# Antibody Fv replacements against a DUF3846 domain-containing protein

The target is a DUF3846 domain-containing protein from Eubacteriales: MKTIKITADNLLSVIDINLNDYREVQKALDCDFFESVKTEKMFRYFGEPMMIFVDESGLIKGLPVNAVGSVLYGTPEHGYPICGDIIFAVPVREYTEAPDDVEKMKAKMLKDFDFLMEVQE

The starting Fv, with heavy (HC) and light (LC) chains each numbered sequentially: VH: EVKLEESGGGLVQPGGSMKLSCATSGFQFEYAYIDWVRQSPEKGLEWVAEIKPKAESYATYYAESVKGRFTISRDDSKRRVYLQMNTLRAEDTGIYYCTGRVGPISRLRYWGQGTLVTVSA VL: DVVMTQTPLSLPVSLGNQASISCRSSQSLREFVLFNYLHWYLQKPGQSPKLLIYKAFNLLSGVPDRFSGSGSGTDFTLKISRVEAEDLGVYFCSQSYEDPPTFGSGTKLEIK

Modelled complex:
Amino acid sequence: MKTIKITADNLLSVIDINLNDYREVQKALDCDFFESVKTEKMFRYFGEPMMIFVDESGLIKGLPVNAVGSVLYGTPEHGYPICGDIIFAVPVREYTEAPDDVEKMKAKMLKDFDFLMEVQE
Amino acid sequence: EVKLEESGGGLVQPGGSMKLSCATSGFQFEYAYIDWVRQSPEKGLEWVAEIKPKAESYATYYAESVKGRFTISRDDSKRRVYLQMNTLRAEDTGIYYCTGRVGPISRLRYWGQGTLVTVSA
Amino acid sequence: DVVMTQTPLSLPVSLGNQASISCRSSQSLREFVLFNYLHWYLQKPGQSPKLLIYKAFNLLSGVPDRFSGSGSGTDFTLKISRVEAEDLGVYFCSQSYEDPPTFGSGTKLEIK
Repeated sequence: MKTIKITADNLLSVIDINLNDYREVQKALDCDFFESVKTEKMFRYFGEPMMIFVDESGLIKGLPVNAVGSVLYGTPEHGYPICGDIIFAVPVREYTEAPDDVEKMKAKMLKDFDFLMEVQE
Repeated sequence: EVKLEESGGGLVQPGGSMKLSCATSGFQFEYAYIDWVRQSPEKGLEWVAEIKPKAESYATYYAESVKGRFTISRDDSKRRVYLQMNTLRAEDTGIYYCTGRVGPISRLRYWGQGTLVTVSA
Repeated sequence: DVVMTQTPLSLPVSLGNQASISCRSSQSLREFVLFNYLHWYLQKPGQSPKLLIYKAFNLLSGVPDRFSGSGSGTDFTLKISRVEAEDLGVYFCSQSYEDPPTFGSGTKLEIK
């Protein structure tokens, strides 16, 4: 299944990954452990349920702040900075799925965060 | 390296008061969630209280068994958390652990060595 | 509150043999197939509990690979493939899915 990854240095790529396979996500984030993070701000931005997978220890490890992830999370208002690379996933009951239209999502994010991002192919 | 160190335990009579302290280091305390957990032979491990970081307005939560008697507080400039225990009862006897986490890490990730509180006539 | 039930309460084992400890919760601890908010601790005599297995199957750094965790939802198992003397102590499970966090009563792993 295809989804979007954004690196902490603001490189967007479309990746092919099984979002229900812990080791595949772990490898794609290059982490020991990862967690899902979601907020009302992310739901409002995408107009649908959306979450990010991120290295849960990124803050303690001192990984670089992910500017896009932190904005979408709402860090200044509601929590900690998002650190390290992020991968988007859609919660569907007990499974995690890819976004329905990755190209539309990519286009939206490139437009809204154009001052930060570059596309990585 | 994350460290938590409890102090302030000892012997106290029923109805008395005691204040525990937890010194922390090795993580970004401004984003930390801190819990107190106690352990006794009769009840095992039992969660006592939580204090949330500044971004969540330092919100506090208590186990029903200690509500109105215990107060958790924090001093971010000193990286310390406190547990004020009033109207102590024999059933409050146990080892008190300070526990913490930052970011999306699950609760009770990092533990101190504990401090013994004995409530006895 | 979520009730955590451990079995057995005492587990005598010969060194080099396998050990298996069960933990059951009164409600599901699963959020998606990826995340089960069940954790395993080892408490050695005179020490605080130390986290071994995080979110059901994830070994912490420095934990030997003879330890493994499995299960999902309400039923979880910790296994030690070849028990060594340093593995002896009390094993606790805990949950962090629902407030407040709650703990199992412990399983004492001891020499047979």

All structures and binding effects here are computational predictions, with no experimental measurements behind them.

## Step 1: HC Gln28Ile + HC Ile105Lys + LC Asn58Tyr

These replacements produce weaker predicted binding than the starting design, our first reference. HC Ile28 still touches target Leu59 but cannot make glutamine's hydrogen bond to its backbone. HC Lys105 gives up packing against target Glu56, while LC Tyr58 adds target Tyr22. The losses may outweigh that gain, though no single replacement can be blamed.

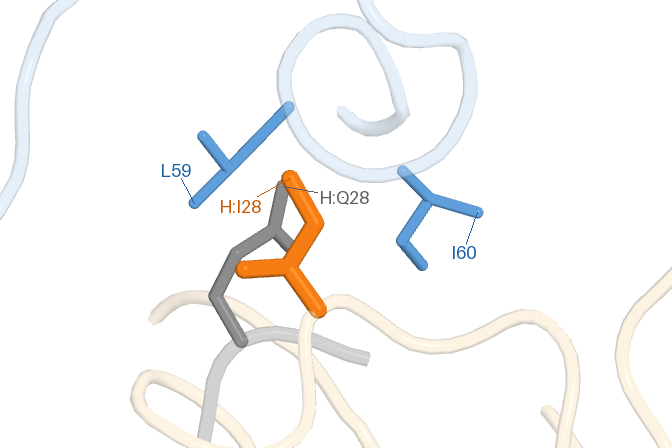
HC Gln28Ile, with the old side chain gray, the new one orange, and target Leu59 and Ile60 blue. Throughout, dashed lines are the polar contacts of just the one model drawn; a bond that most other predictions lack is treated as absent in the text.

## Step 2: HC Ile34Met

HC Ile34Met is predicted to weaken binding. Neither side chain at this CDR-H1 position touches the target consistently, so the contacts offer no explanation.

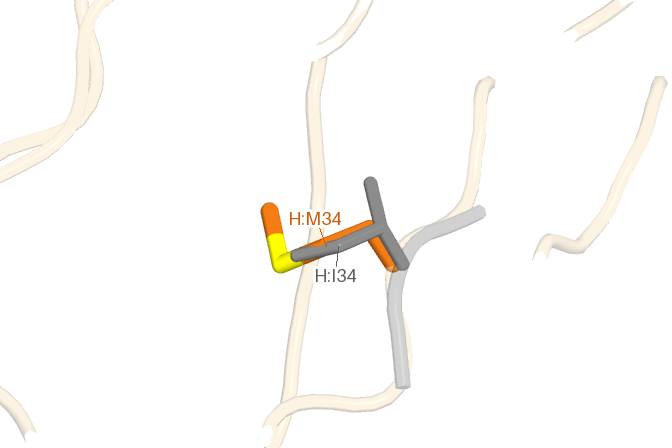
HC Ile34Met, with no target residue near enough to draw.

## Step 3: LC Tyr97Leu

After LC Tyr97Leu, a large loss in affinity is expected relative to the reference. This CDR-L3 position has no lasting target contact either way, yet HC Pro104 loses target Glu35 and Glu56, while HC Ile105 picks up Glu35. The tyrosine may help position CDR-H3.

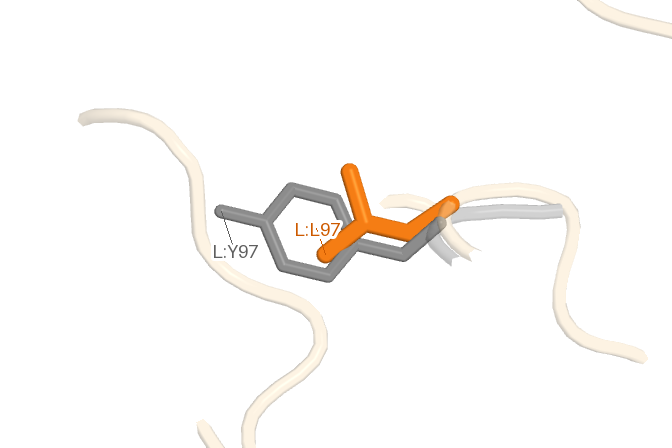
LC Tyr97Leu, with no target residue within drawing range.

## Step 4: LC Lys55Phe

For LC Lys55Phe, computed affinity is far lower than the reference's. The CDR-L2 lysine forms salt bridges with target Glu35 and Glu56, and a neutral ring presumably leaves these acids uncompensated. The variant cannot be placed reliably, so its contacts are unknown.

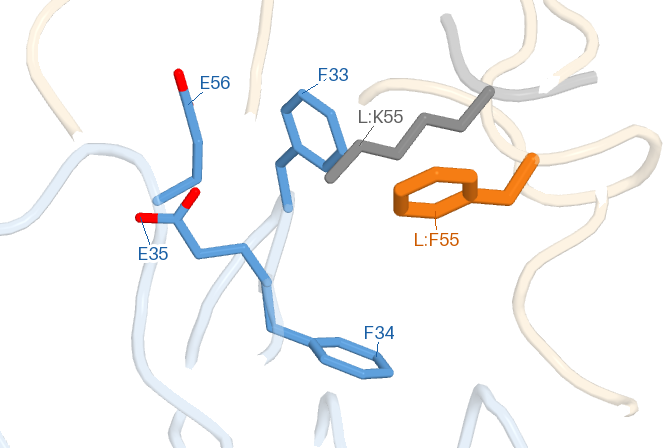
LC Lys55Phe beside target Phe33, Phe34, Glu35 and Glu56.

## Step 5: LC Val33Ala

Taken on its own, LC Val33Ala appears to disfavor modelled binding. Alanine keeps this CDR-L1 position's packing against target Asn20 and Tyr95 and its backbone hydrogen bond to Glu94. However, LC Phe32 loses target Glu94 and Thr96, suggesting that the branched valine steadies the loop.

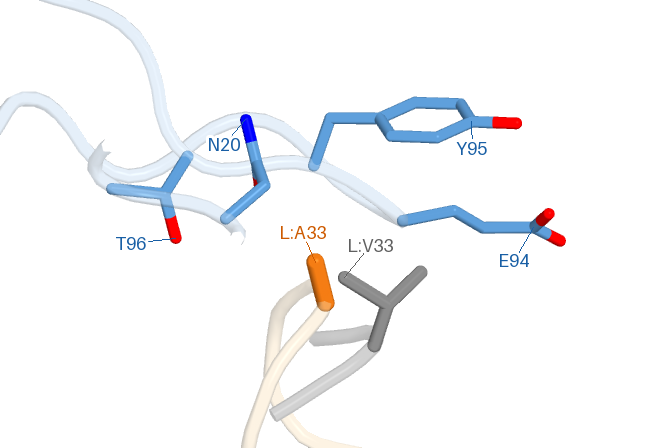
LC Val33Ala with target Asn20, Glu94, Tyr95 and Thr96.

## Step 6: LC Leu34Val

In simulations, the LC Leu34Val variant is predicted to bind less favorably than the reference. Both residues meet target Asn20, Asp21, Tyr22 and Phe34, but valine misses Phe53. It is probably too short for this aromatic patch, and new CDR-L2 contacts with target Arg23 do not compensate.

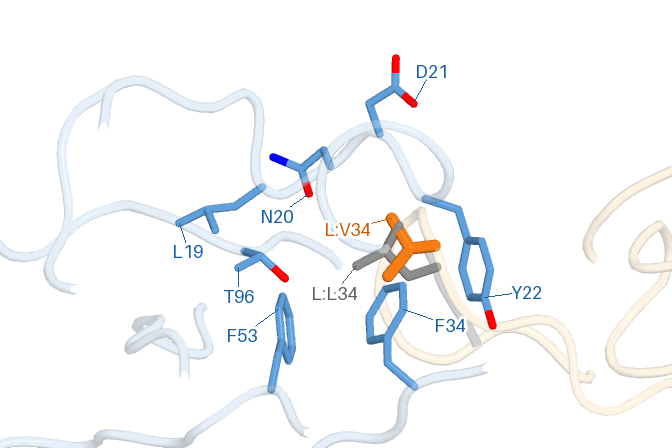
LC Leu34Val among target residues including Tyr22, Phe34 and Phe53.

## Step 7: LC Lys55Leu

What LC Lys55Leu produces is much weaker predicted binding. Again, no trustworthy complex emerges. An aliphatic side chain fares badly just as the ring does, which points to the missing positive charge beside target Glu35 and Glu56.

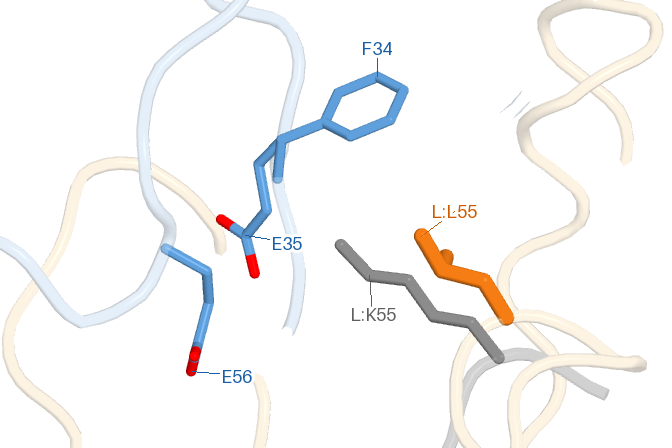
LC Lys55Leu next to target Phe34, Glu35 and Glu56.

## Step 8: LC Tyr54Ala

LC Tyr54Ala weakens computed binding. This framework tyrosine lies against target Phe33 and Glu56 and hydrogen-bonds to the latter. Alanine keeps only the Phe33 contact, so losing the ring and hydroxyl beside the acid is the likely cost.

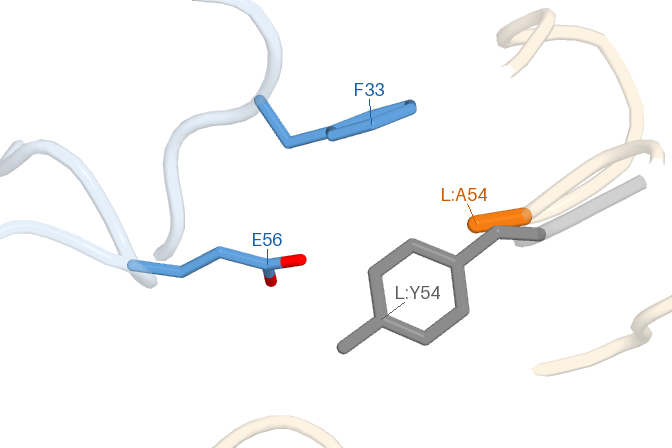
LC Tyr54Ala with target Phe33 and Glu56.

## Step 9: HC Val102Ile + LC Arg30Tyr + LC Leu59Met

After these replacements, predicted affinity falls far below the reference's. Beforehand, HC Val102 touches target Leu59, LC Arg30 forms a salt bridge with target Glu94, and LC Leu59 grazes target Phe33. Tyrosine cannot keep that bridge, but without a dependable structure the cause stays open.

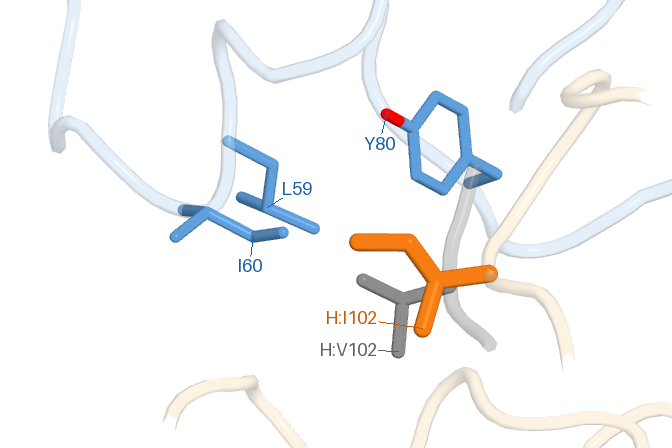
HC Val102Ile near target Leu59, Ile60 and Tyr80.

## Step 10: HC Ile105Phe

On its own, HC Ile105Phe appears to favor predicted binding, and the variant becomes the reference. Isoleucine at this CDR-H3 position touches only target Glu56, whereas phenylalanine also reaches Glu35, Val54 and Tyr80. The broader packing plausibly outweighs contacts lost by HC Val102 and HC Pro104.

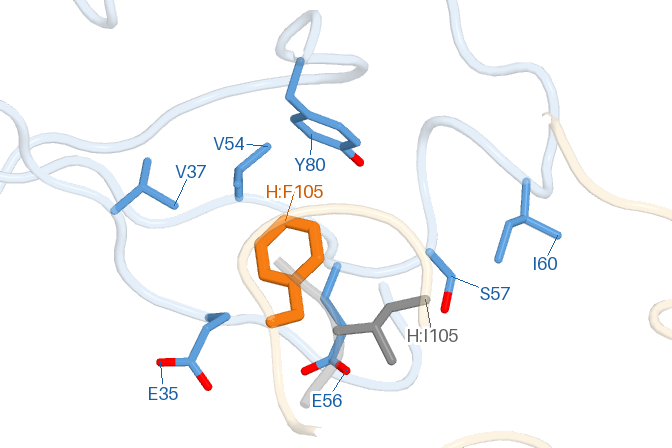
HC Ile105Phe among target residues including Glu35, Val54, Glu56 and Tyr80.

## Step 11: LC Leu34Phe

The LC Leu34Phe variant is predicted to bind less favorably than the new reference. The ring keeps most of leucine's partners but loses target Thr96, while LC Val33 stops packing against target Glu94 and LC Phe35 loses target Tyr22. Extra bulk may displace the loop.

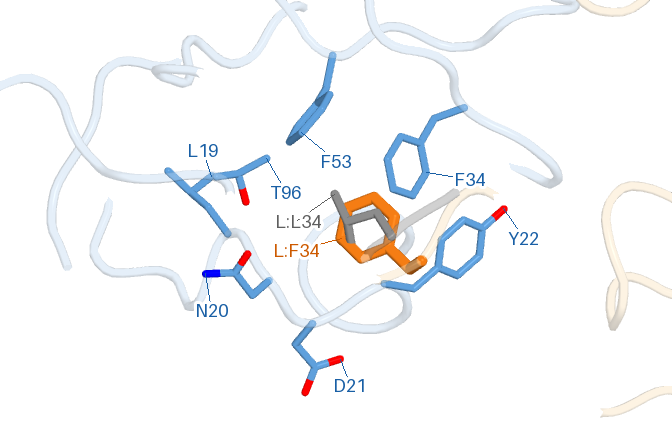
LC Leu34Phe with target residues including Tyr22, Phe34, Phe53 and Thr96.

## Step 12: HC Tyr31Val + LC Val33Ala + LC Lys55Ile

This combination produces far weaker modelled binding. HC Val31 keeps target Tyr80 but loses Leu59, Gly79 and Pro81, and LC Ala33 packs less widely. LC Ile55 forms no salt bridges, and LC Tyr37 loses its hydrogen bond to target Glu35. The lost charge is a strong suspect given steps 4 and 7, but is not isolated here.

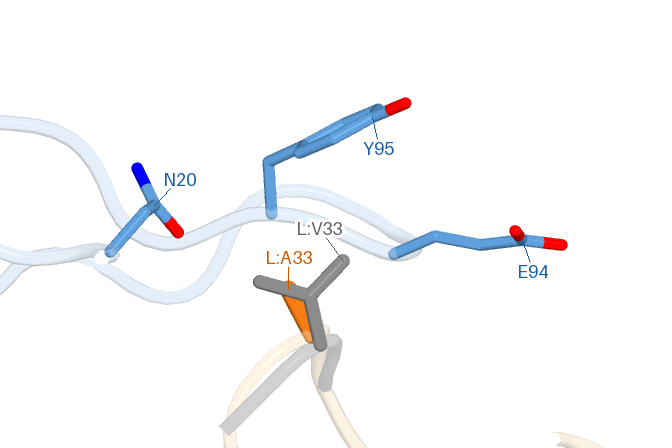
LC Val33Ala beside target Asn20, Glu94 and Tyr95.

## Step 13: HC Phe105Lys + LC Leu34Ile + LC Tyr54Val

Together these replacements weaken predicted binding. HC Lys105 holds none of phenylalanine's contacts, LC Ile34 loses target Thr96, and LC Val54 loses target Glu56. Any of them could contribute. Notice that nearby acids do not guarantee a new lysine a salt bridge.

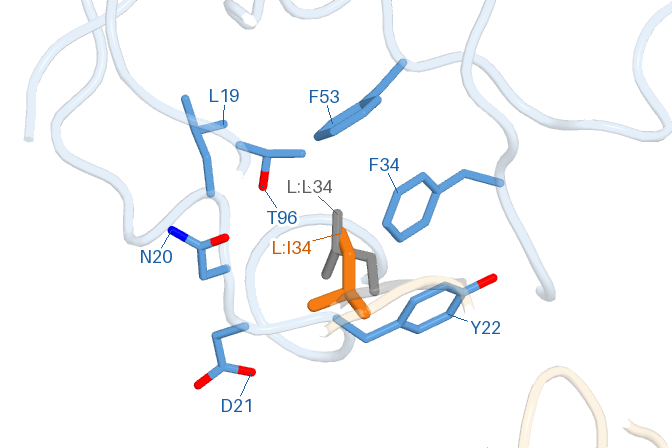
LC Leu34Ile with target residues including Tyr22, Phe34, Phe53 and Thr96.

## Step 14: HC Tyr31Trp + LC Phe57Tyr + LC Leu59Ile

After this set, the binder is expected to lose affinity relative to the reference. HC Trp31 meets the same target residues as tyrosine. In CDR-L2, LC Tyr57 loses target Arg23 and only brushes Tyr22, while LC Ile59 loses a marginal contact with target Phe33. The cost may therefore lie in that loop.

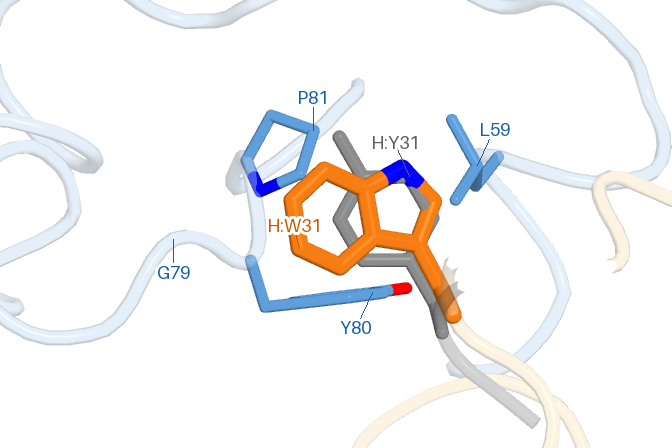
HC Tyr31Trp against target Leu59, Gly79, Tyr80 and Pro81.

## Step 15: HC Phe105Ile + HC Arg109Tyr + LC Phe32Tyr

This variant's computed affinity is higher, making it the reference. The restored HC Ile105 now reaches target Glu35, Val37, Glu56 and Tyr80, so broad packing here does not require a ring. HC Ser106 and the HC Arg107 backbone gain hydrogen bonds to target Glu56.

HC Tyr109 has no stable target contact, where arginine grazed Phe33, and LC Tyr32 keeps phenylalanine's partners. A better-seated CDR-H3 may explain the gain, but no one replacement can take the credit.

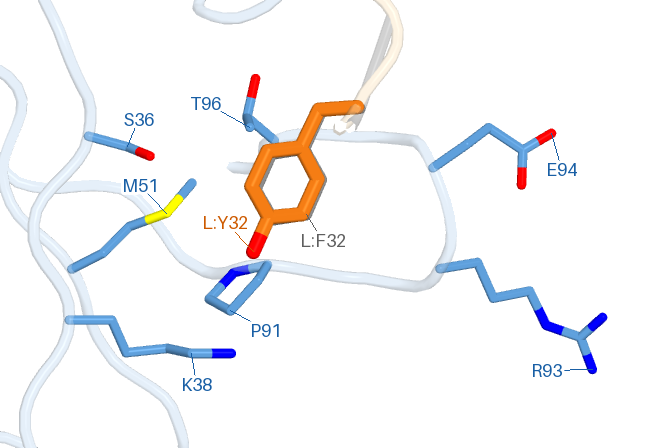
LC Phe32Tyr with target residues including Met51, Pro91, Glu94 and Thr96.

## Step 16: HC Ile34Met + LC Tyr32Phe + LC Leu34Pro

In simulations, this variant is predicted to bind far less favorably than the reference. HC Met34 stays off the target, LC Phe32 loses target Thr96, and LC Pro34 only skims the surface, missing target Phe34 and Phe53. Proline may distort CDR-L1, though its share is uncertain. Salt bridges regained by LC Arg30 and LC Glu31 do not rescue the variant.

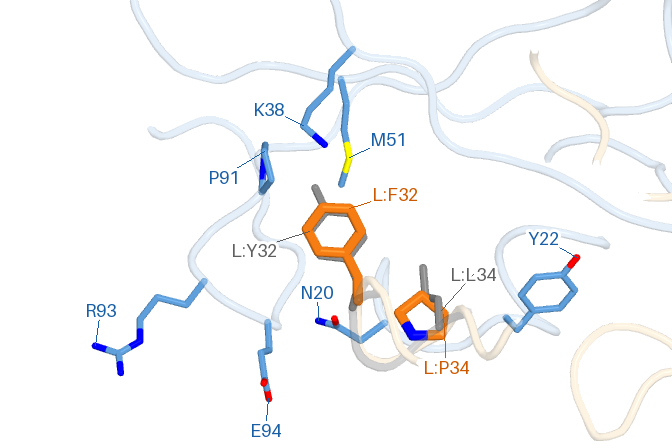
LC Tyr32Phe + LC Leu34Pro with target residues including Asn20, Tyr22, Met51 and Glu94.

## The resulting design

The best design comes from step 15: VH: EVKLEESGGGLVQPGGSMKLSCATSGFQFEYAYIDWVRQSPEKGLEWVAEIKPKAESYATYYAESVKGRFTISRDDSKRRVYLQMNTLRAEDTGIYYCTGRVGPISRLYYWGQGTLVTVSA VL: DVVMTQTPLSLPVSLGNQASISCRSSQSLREYVLFNYLHWYLQKPGQSPKLLIYKAFNLLSGVPDRFSGSGSGTDFTLKISRVEAEDLGVYFCSQSYEDPPTFGSGTKLEIK

It differs from the start only by HC Arg109Tyr + LC Phe32Tyr, since HC 105 returns to isoleucine, and it is predicted to bind far better.

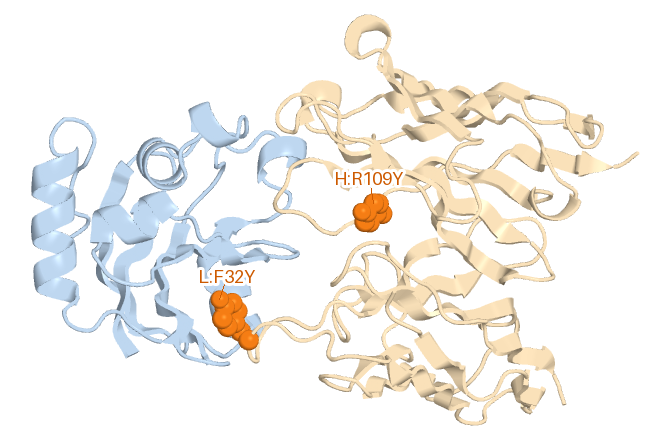
The whole final complex, target pale blue and binder pale orange, with HC Arg109Tyr + LC Phe32Tyr as orange spheres.

## What this target wants from a binder

The predictions favor surrounding target Glu35 and Glu56 with complementary partners: a positive charge from LC Lys55, and hydrogen bonds from LC Tyr37, LC Tyr54 and CDR-H3. Beside them, HC 105 does best with a hydrophobic side chain, isoleucine or phenylalanine, that reaches target Tyr80.

In CDR-L1, they favor valine at LC 33 and leucine at LC 34, the latter against target Tyr22, Phe34 and Phe53. The best design also has aromatic rings at LC 32, against target Met51 and Pro91, and at HC 31, against target Tyr80 and Pro81. Keep HC Tyr109 and LC Tyr32 together, since neither is tested alone.

The predictions argue against hydrophobic replacements for LC Lys55, shrinking or enlarging LC Leu34, and truncating LC Tyr54. They also favor leaving HC Ile34 and LC Tyr97 in place, even though neither steadily touches the target.